Designing a minibinder against the GntR-family regulator YhcF

The target, the DNA-binding transcriptional regulator YhcF from Actinomycetota, or possibly one domain of it: MLLRLDDRDTAPLHEKIAAGLRRALAAGDLGVGERLPSARELGSSLGVNMHTVLRAYAQLADEGLVSMRRGRGVTVLAAGPDRAELHHRIRALVDEARRLGIEHEELVVMIEEAR

The starting binder, 67 residues long: MELTEENGRPVAAELLRARRAHPRDRVALFVRIRRDGRRVAEPLSLSPRDATEEAAERAVRAALRLQ

Predicted structure:
Amino acid sequence: MLLRLDDRDTAPLHEKIAAGLRRALAAGDLGVGERLPSARELGSSLGVNMHTVLRAYAQLADEGLVSMRRGRGVTVLAAGPDRAELHHRIRALVDEARRLGIEHEELVVMIEEAR
Amino acid sequence: MELTEENGRPVAAELLRARRAHPRDRVALFVRIRRDGRRVAEPLSLSPRDATEEAAERAVRAALRLQ
């Protein structure tokens, strides 16, 4: 997959990176469950500060398209906004279950019963 | 060795696109390599200077040795 930032585009670099990754997701070039390169590695390849890449990854995470987990890197959650919204709601559900002291296995049973 | 992305697209075609990019553009190539139908490395980010198949192979082999 090729990520190209058009120099003639006046948008901030972090926005160009995020937009390029959104296009790759929509085109099927990046699939759900795939890992992205580290912010350090991608920054080195693009010749941009790794914090610019982290900002782009954080923007995609806020949109529900990727997961940023400490120590786990960046992973694709959804190819578009409809699936991203579902993943966002699932994360909210998991967080609520944790606050209520509901174990992972119990939550799975609850989901199975709601089918 | 023919390098292909996990989706079956030739890395050589992506390298050609990277070499033809406007000189002032910033480019990175994400590479997921398969060998004998099996994934052999984590996704790599390659710069335009790795725009030849031989240079990409060297980068992939170097990354594999670090794992």
């Amino acid at each position: 997959m090729l990520l190209r930032l058009d120099d003639r585009d006046t948008a901030p670099l972090h926005e160009k990176i995020a937009a390029g990754l959104r296009r790759a997701l929509a085109a099927g070039d990046l699939g759900v469950g795939e890992r992205l390169p580290s912010a350090r590695e991608l920054g080195s390849s693009l010749g941009v500060n790794m914090h610019t890449v982290l900002r782009a990854y954080a923007q995609l995470a806020d949109e529900g398209l990727v997961s940023m987990r400490r120590g786990r890197g960046v992973t694709v959650l959804a190819a578009g906004p409809d699936r991203a919204e579902l993943h966002h709601r699932i994360r909210a559900l998991v967080d609520e279950a944790r606050r209520l002291g509901i174990e992972h296995e119990e939550l799975v049973v609850m989901i199975e019963e709601a089918r | 060795m023919e390098l292909t992305e996990e989706n079956g697209r030739p890395v050589a075609a992506e390298l050609l696109r990277a070499r033809r990019a406007h000189p002032r553009d910033r480019v990175a190539l994400f590479v997921r390599i398969r060998r004998d139908g099996r994934r052999v490395a984590e996704p790599l980010s390659l710069s335009p200077r790795d725009a030849t198949e031989e240079a990409a192979e060297r980068a992939v082999r170097a990354a594999l040795r670090l794992q």

The site includes the target's N-terminal strand (M1 to L5), its hydrophobic L21, P37, L42 and L46, and its charged E34, R35 and E41. The binder's first strand pairs with the target strand through the backbones of R26, A28 and F30. All structures and binding effects here come from computation rather than experiment. Each candidate is made from the baseline, the best design so far, and residues belong to the binder unless assigned to the target.

1. What do E14T and R17L do in the first helix? Prediction: Predicted binding is reduced, and the starting design remains the baseline. There, E14 hydrogen-bonds to the backbone of target L2, while R17 rests against the same residue. The candidate has no reliable placement on the target, perhaps because the shorter side chains cannot reach as far.

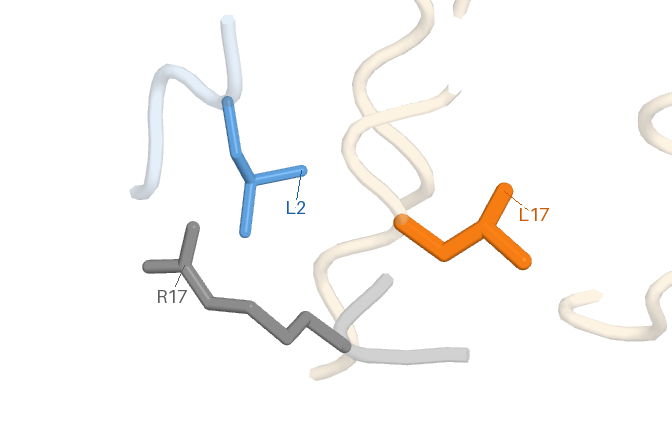
R17L beside target L2, with the old side chain in gray, the new one in orange and the target in blue. The close-ups each come from a single predicted structure, whose polar contacts are dashed; a bond that most other predictions lack is treated as absent in the text.

2. How does the binder fare with E5V in a loop and R26W in the first strand? Prediction: The pair greatly reduces predicted binding and is dropped. E5 hydrogen-bonds to the backbone of target M1. R26 lies against target L5 and V48 and hydrogen-bonds to the backbone of target L46 and G47. No clear bound arrangement emerges, possibly because valine and tryptophan cannot reproduce those polar contacts.

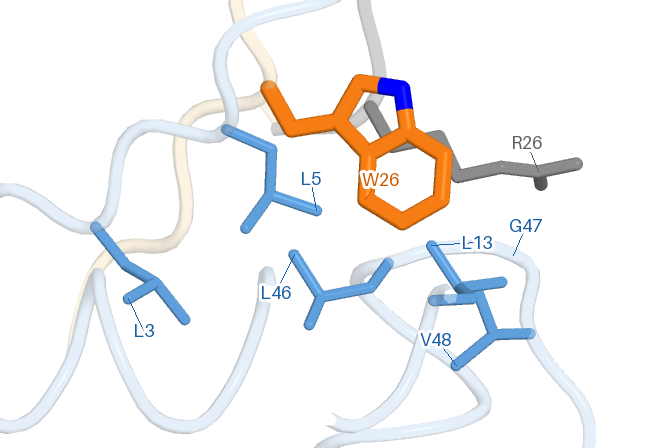
R26W with target L5, L46, G47 and V48.

3. What follows from R32K in the first strand and E57R in the second helix? Prediction: Predicted binding is improved, making this the baseline. K32 keeps the salt bridge to target E34 but gives up arginine's packing there and its hydrogen bond to the backbone of target D29. Position 57 makes no lasting contact either way. Elsewhere, H22, R26 and P43 gain packing against target R4, L46 and L36 respectively, while R24 loses its salt bridge to target D7. The edited residues' contacts do not explain the gain.

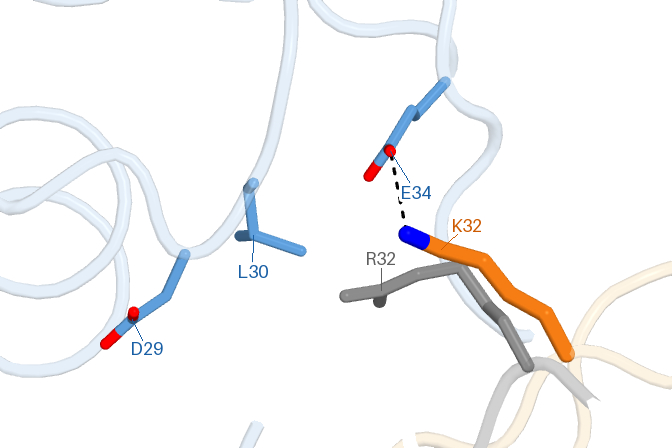
R32K near target D29, L30 and E34.

4. What if K32R restores the arginine, alongside R38E in the second strand, R49E in a loop and A59R in the second helix? Prediction: This improves predicted binding, and all four edits carry forward. R32 again lies against target E34, keeping the salt bridge, and R59 forms a salt bridge with target E41 where alanine had no steady contact. Positions 38 and 49 do not engage the target. The new charge pair may help, but no edit is tested alone.

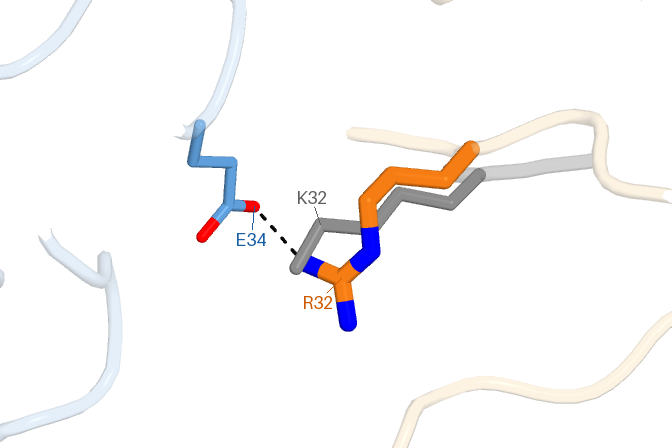
K32R next to target E34.

5. What is the effect of V27Y and A28L in the first strand? Prediction: Predicted binding is sharply reduced, so the baseline stays. V27 touches target R4, while A28 pairs with the backbone of target L3 and sits against target L46. The candidate cannot be placed with confidence. Larger side chains may keep the strands from drawing close enough to pair.

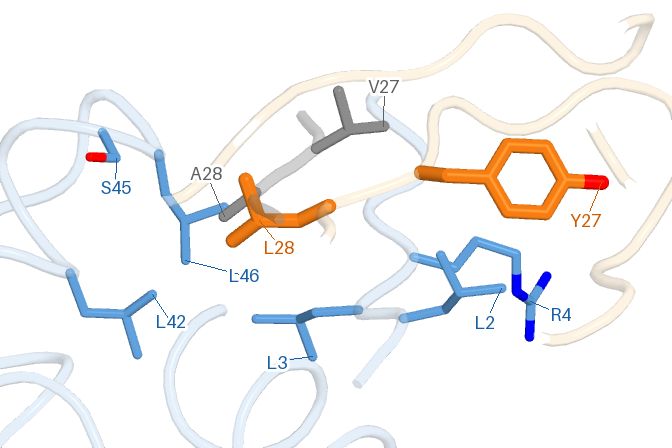
V27Y and A28L with target L3, R4 and L46.

6. How do the loop edits H22E and R24N turn out? Prediction: They greatly reduce predicted binding, and neither is kept. In the baseline, H22 leans on target R4 and R24 on target D7. Glutamate might seem a natural partner for arginine, yet no dependable complex emerges. The original side chains may supply packing that their replacements cannot.

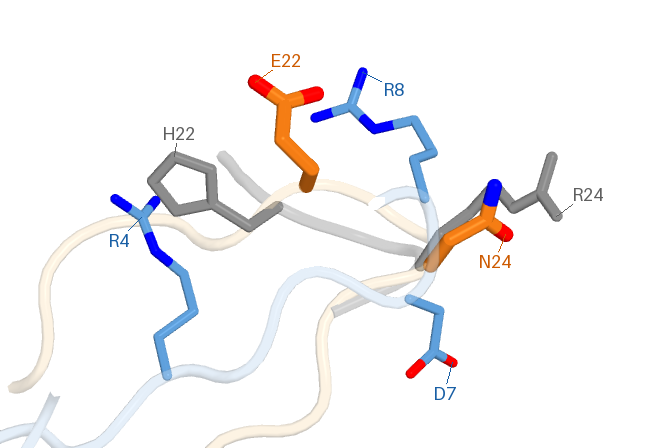
H22E and R24N near target R4, D7 and R8.

7. What happens with E14I in the first helix, D25Q in a loop, and L29F and F30Y in the first strand? Prediction: Predicted binding is much reduced, and the baseline stands. E14 only grazes target L2, which L29 rests against. D25 forms a salt bridge with target R4, and F30 nestles among target M1, L3, L21, P37 and L42. The candidate's placement is uncertain. Removing the charge at 25 or bringing a hydroxyl into that hydrophobic patch could each be costly.

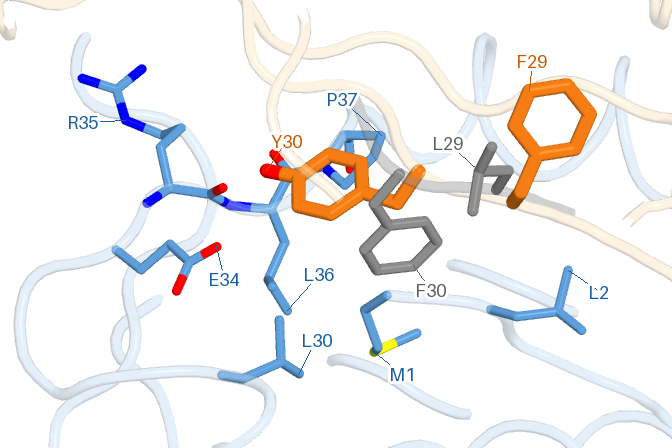
L29F and F30Y with target M1, L2, L36 and P37.

8. What comes of R24E in the loop and F30E in the first strand? Prediction: The candidate is set aside, with predicted binding strongly reduced and no trustworthy bound position. R24 had touched target D7, which glutamate could repel. F30E replaces the ring in the target's hydrophobic patch with a charge that is probably costly to bury.

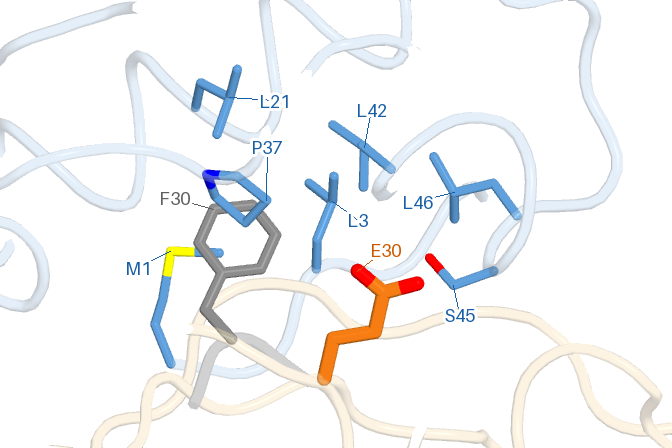
F30E among target M1, L3, L21, P37 and L42.

9. What about P10E in the first helix and R39E in the second strand? Prediction: Predicted binding is improved, and both edits enter the baseline. R39 had put a positive charge near target R35, whereas E39 forms a salt bridge with it. A41 also gains a backbone hydrogen bond to target R35. Position 10 has no steady contact before or after, so turning repulsion into attraction is the likelier explanation, though it is not isolated.

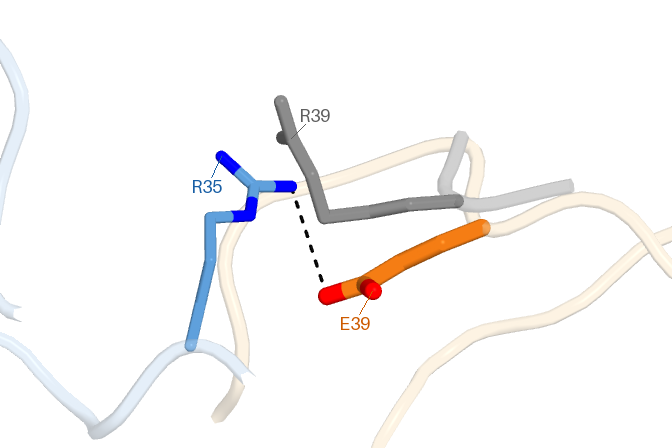
R39E beside target R35.

10. How do D25S in the loop and A28I in the first strand compare with the baseline? Prediction: Together they greatly reduce predicted binding and are discarded. No convincing complex forms in the model. Serine lacks the charge D25 uses to pair with target R4, and branched isoleucine may crowd the spot where A28 meets target L3 and L46.

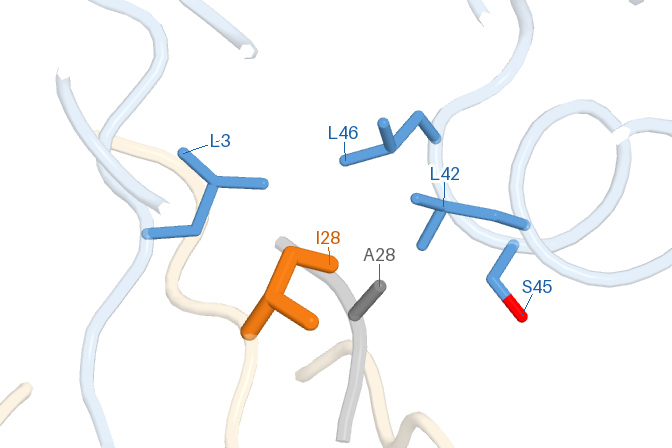
A28I with target L3, L42, S45 and L46.

11. What results from F30L in the first strand and P43V in the second? Prediction: Predicted binding is heavily reduced, leaving the baseline as it is. F30 fills the hydrophobic patch, here also reaching target L36, and P43 lies along target R35, L36 and P37. Both replacements are nonpolar, yet the candidate has no reliable placement, which suggests that shape matters as well as hydrophobicity.

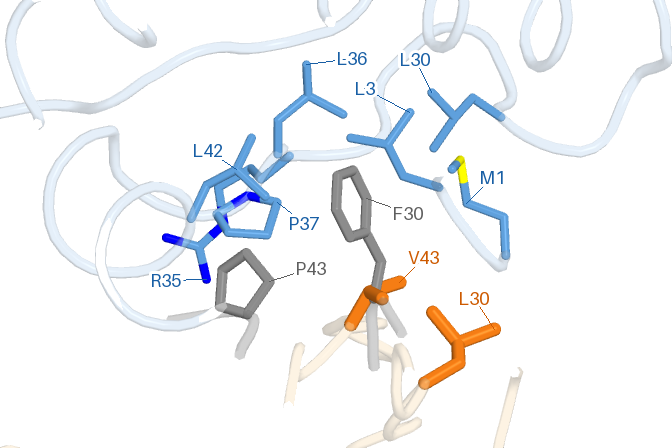
F30L and P43V with target M1, L3, R35, L36 and P37.

12. What if P43I is paired with L46F in the following loop? Prediction: This greatly reduces predicted binding, and neither edit is retained. I43 touches target P37, L42 and S45 in place of proline's set of target R35, L36 and P37. F46 loses leucine's faint contact with target S45. F30 and R32 gain contacts, but R24, V27 and A28 lose their packing against target D7, R4 and L46 respectively. The binder may shift at the expense of the paired strands.

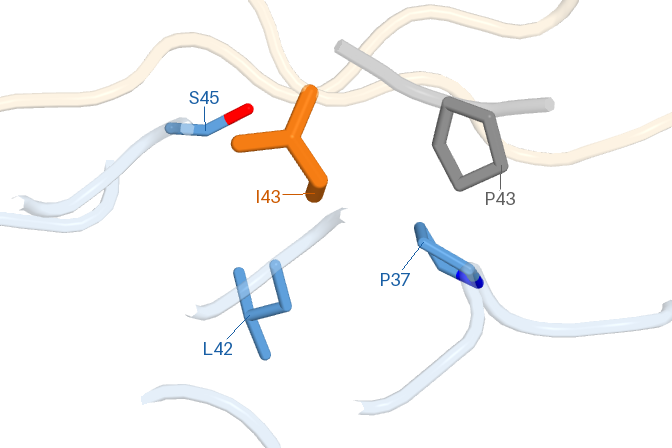
P43I with target P37, L42 and S45.

13. How does the binder respond to F30I in the first strand and L44K in the second? Prediction: Predicted binding is reduced, and the baseline holds. I30 keeps the backbone pairing with target M1 and still touches target M1 and P37, but no longer reaches target L3, L21, L36 or L42. K44 rests against target E41, which leucine only brushed, and L29 and R32 add packing. These gains probably cannot offset a less completely filled patch.

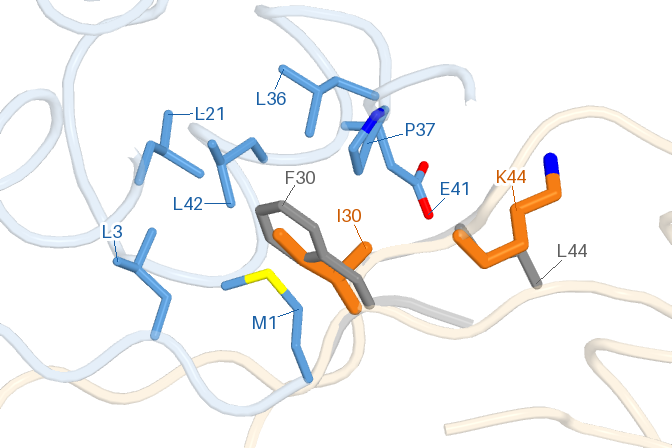
F30I and L44K with target M1, L3, L21, P37 and E41.

14. What do A18F in the first helix, V27A in the first strand and the loop edits S45M and S47T produce? Prediction: Predicted binding is steeply reduced, so none carries forward. A18, V27 and S47 touch target L2, R4 and S45 respectively, and binder S45 hydrogen-bonds with target E41 and S45. With the candidate's position unresolved, crowding at 18, lost packing at 27 and the missing hydroxyl at 45 are all possible causes.

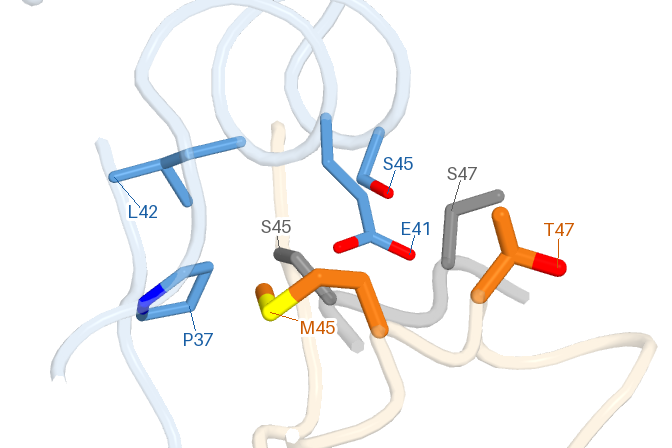
S45M and S47T near target P37, E41, L42 and S45.

15. Where do E39L and E42R, both in the second strand, lead? Prediction: They improve predicted binding and give a new baseline. Both glutamates had formed salt bridges with target R35. L39 now only skims that residue, but E38 takes over the pairing, while R42 lies against target E41 and forms a salt bridge with it. R32 regains contacts with target D29 and E34, although R24, F30 and A41 give up some of theirs. Matching the charges of both target R35 and E41 from this strand may explain the gain.

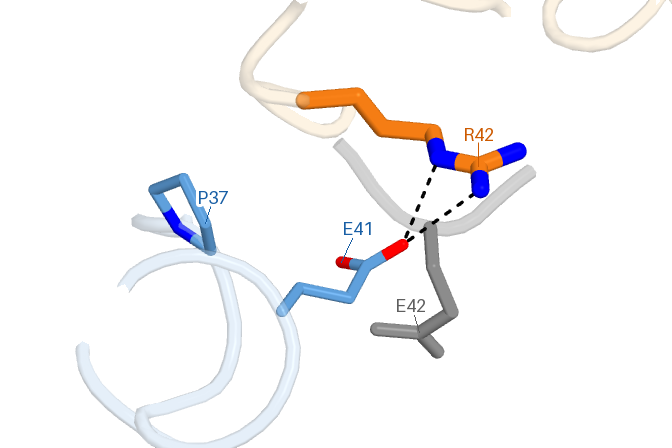
E42R beside target P37 and E41.

16. What is the effect of D25E in the loop, A28W and L29Y in the first strand, and P43G in the second? Prediction: Predicted binding is greatly reduced, and the edits are dropped. D25 fits against target R4 to D7, A28 against target L46, and P43 against target P37, E41, L42 and S45, while L29 lightly meets target M1 and L2. The candidate has no well-defined bound position. Tryptophan may be too large at 28, and glycine removes proline's packing and rigidity, but the effects cannot be separated.

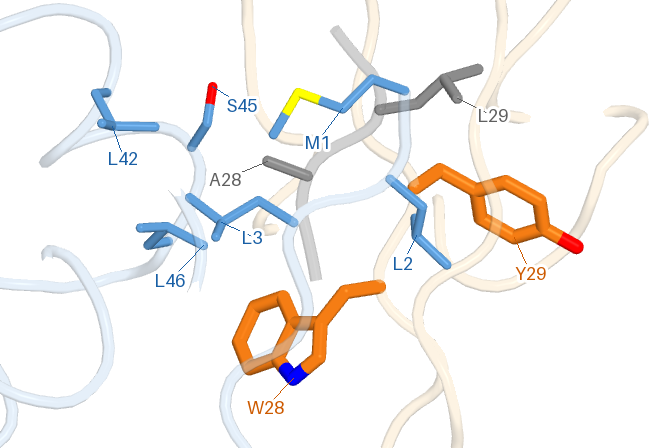
A28W and L29Y with target M1, L2, L3 and L46.

The best design is candidate 15, whose predicted binding is greatly improved over the start and whose interface is modelled with confidence. It carries P10E, R38E, R39L, E42R, R49E, E57R and A59R.

Its sequence: MELTEENGREVAAELLRARRAHPRDRVALFVRIRRDGELVARPLSLSPEDATEEAARRRVRAALRLQ

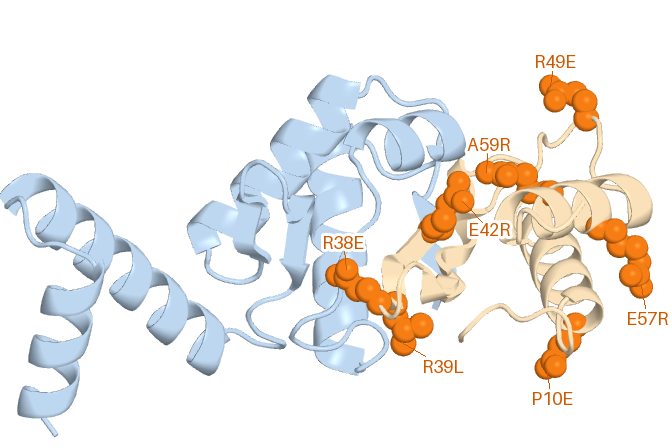
The final complex, with the target in pale blue, the binder in pale orange and side chains that differ from the start as orange spheres.

The predictions favor a binder that keeps the backbones of R26, A28 and F30 paired with the target's N-terminal strand. Arginine at 26 reaches the backbone of target L46 and G47, small alanine suits the close approach at 28, and phenylalanine at 30 spans the hydrophobic patch. Around target R4, they favor acidic D25 with packing from H22 and V27. Proline at 43 and serine at 45 fit against the target helix carrying S45.

Around this core, the predictions favor complementary charges: a basic residue at 32 for target E34, an acidic one at 38 or 39 for target R35, and arginine at 42 for target E41. They disfavor bulk at 28, replacing D25, F30 or P43, and a positive charge beside target R35. Because every candidate combines edits, each of these preferences remains an inference.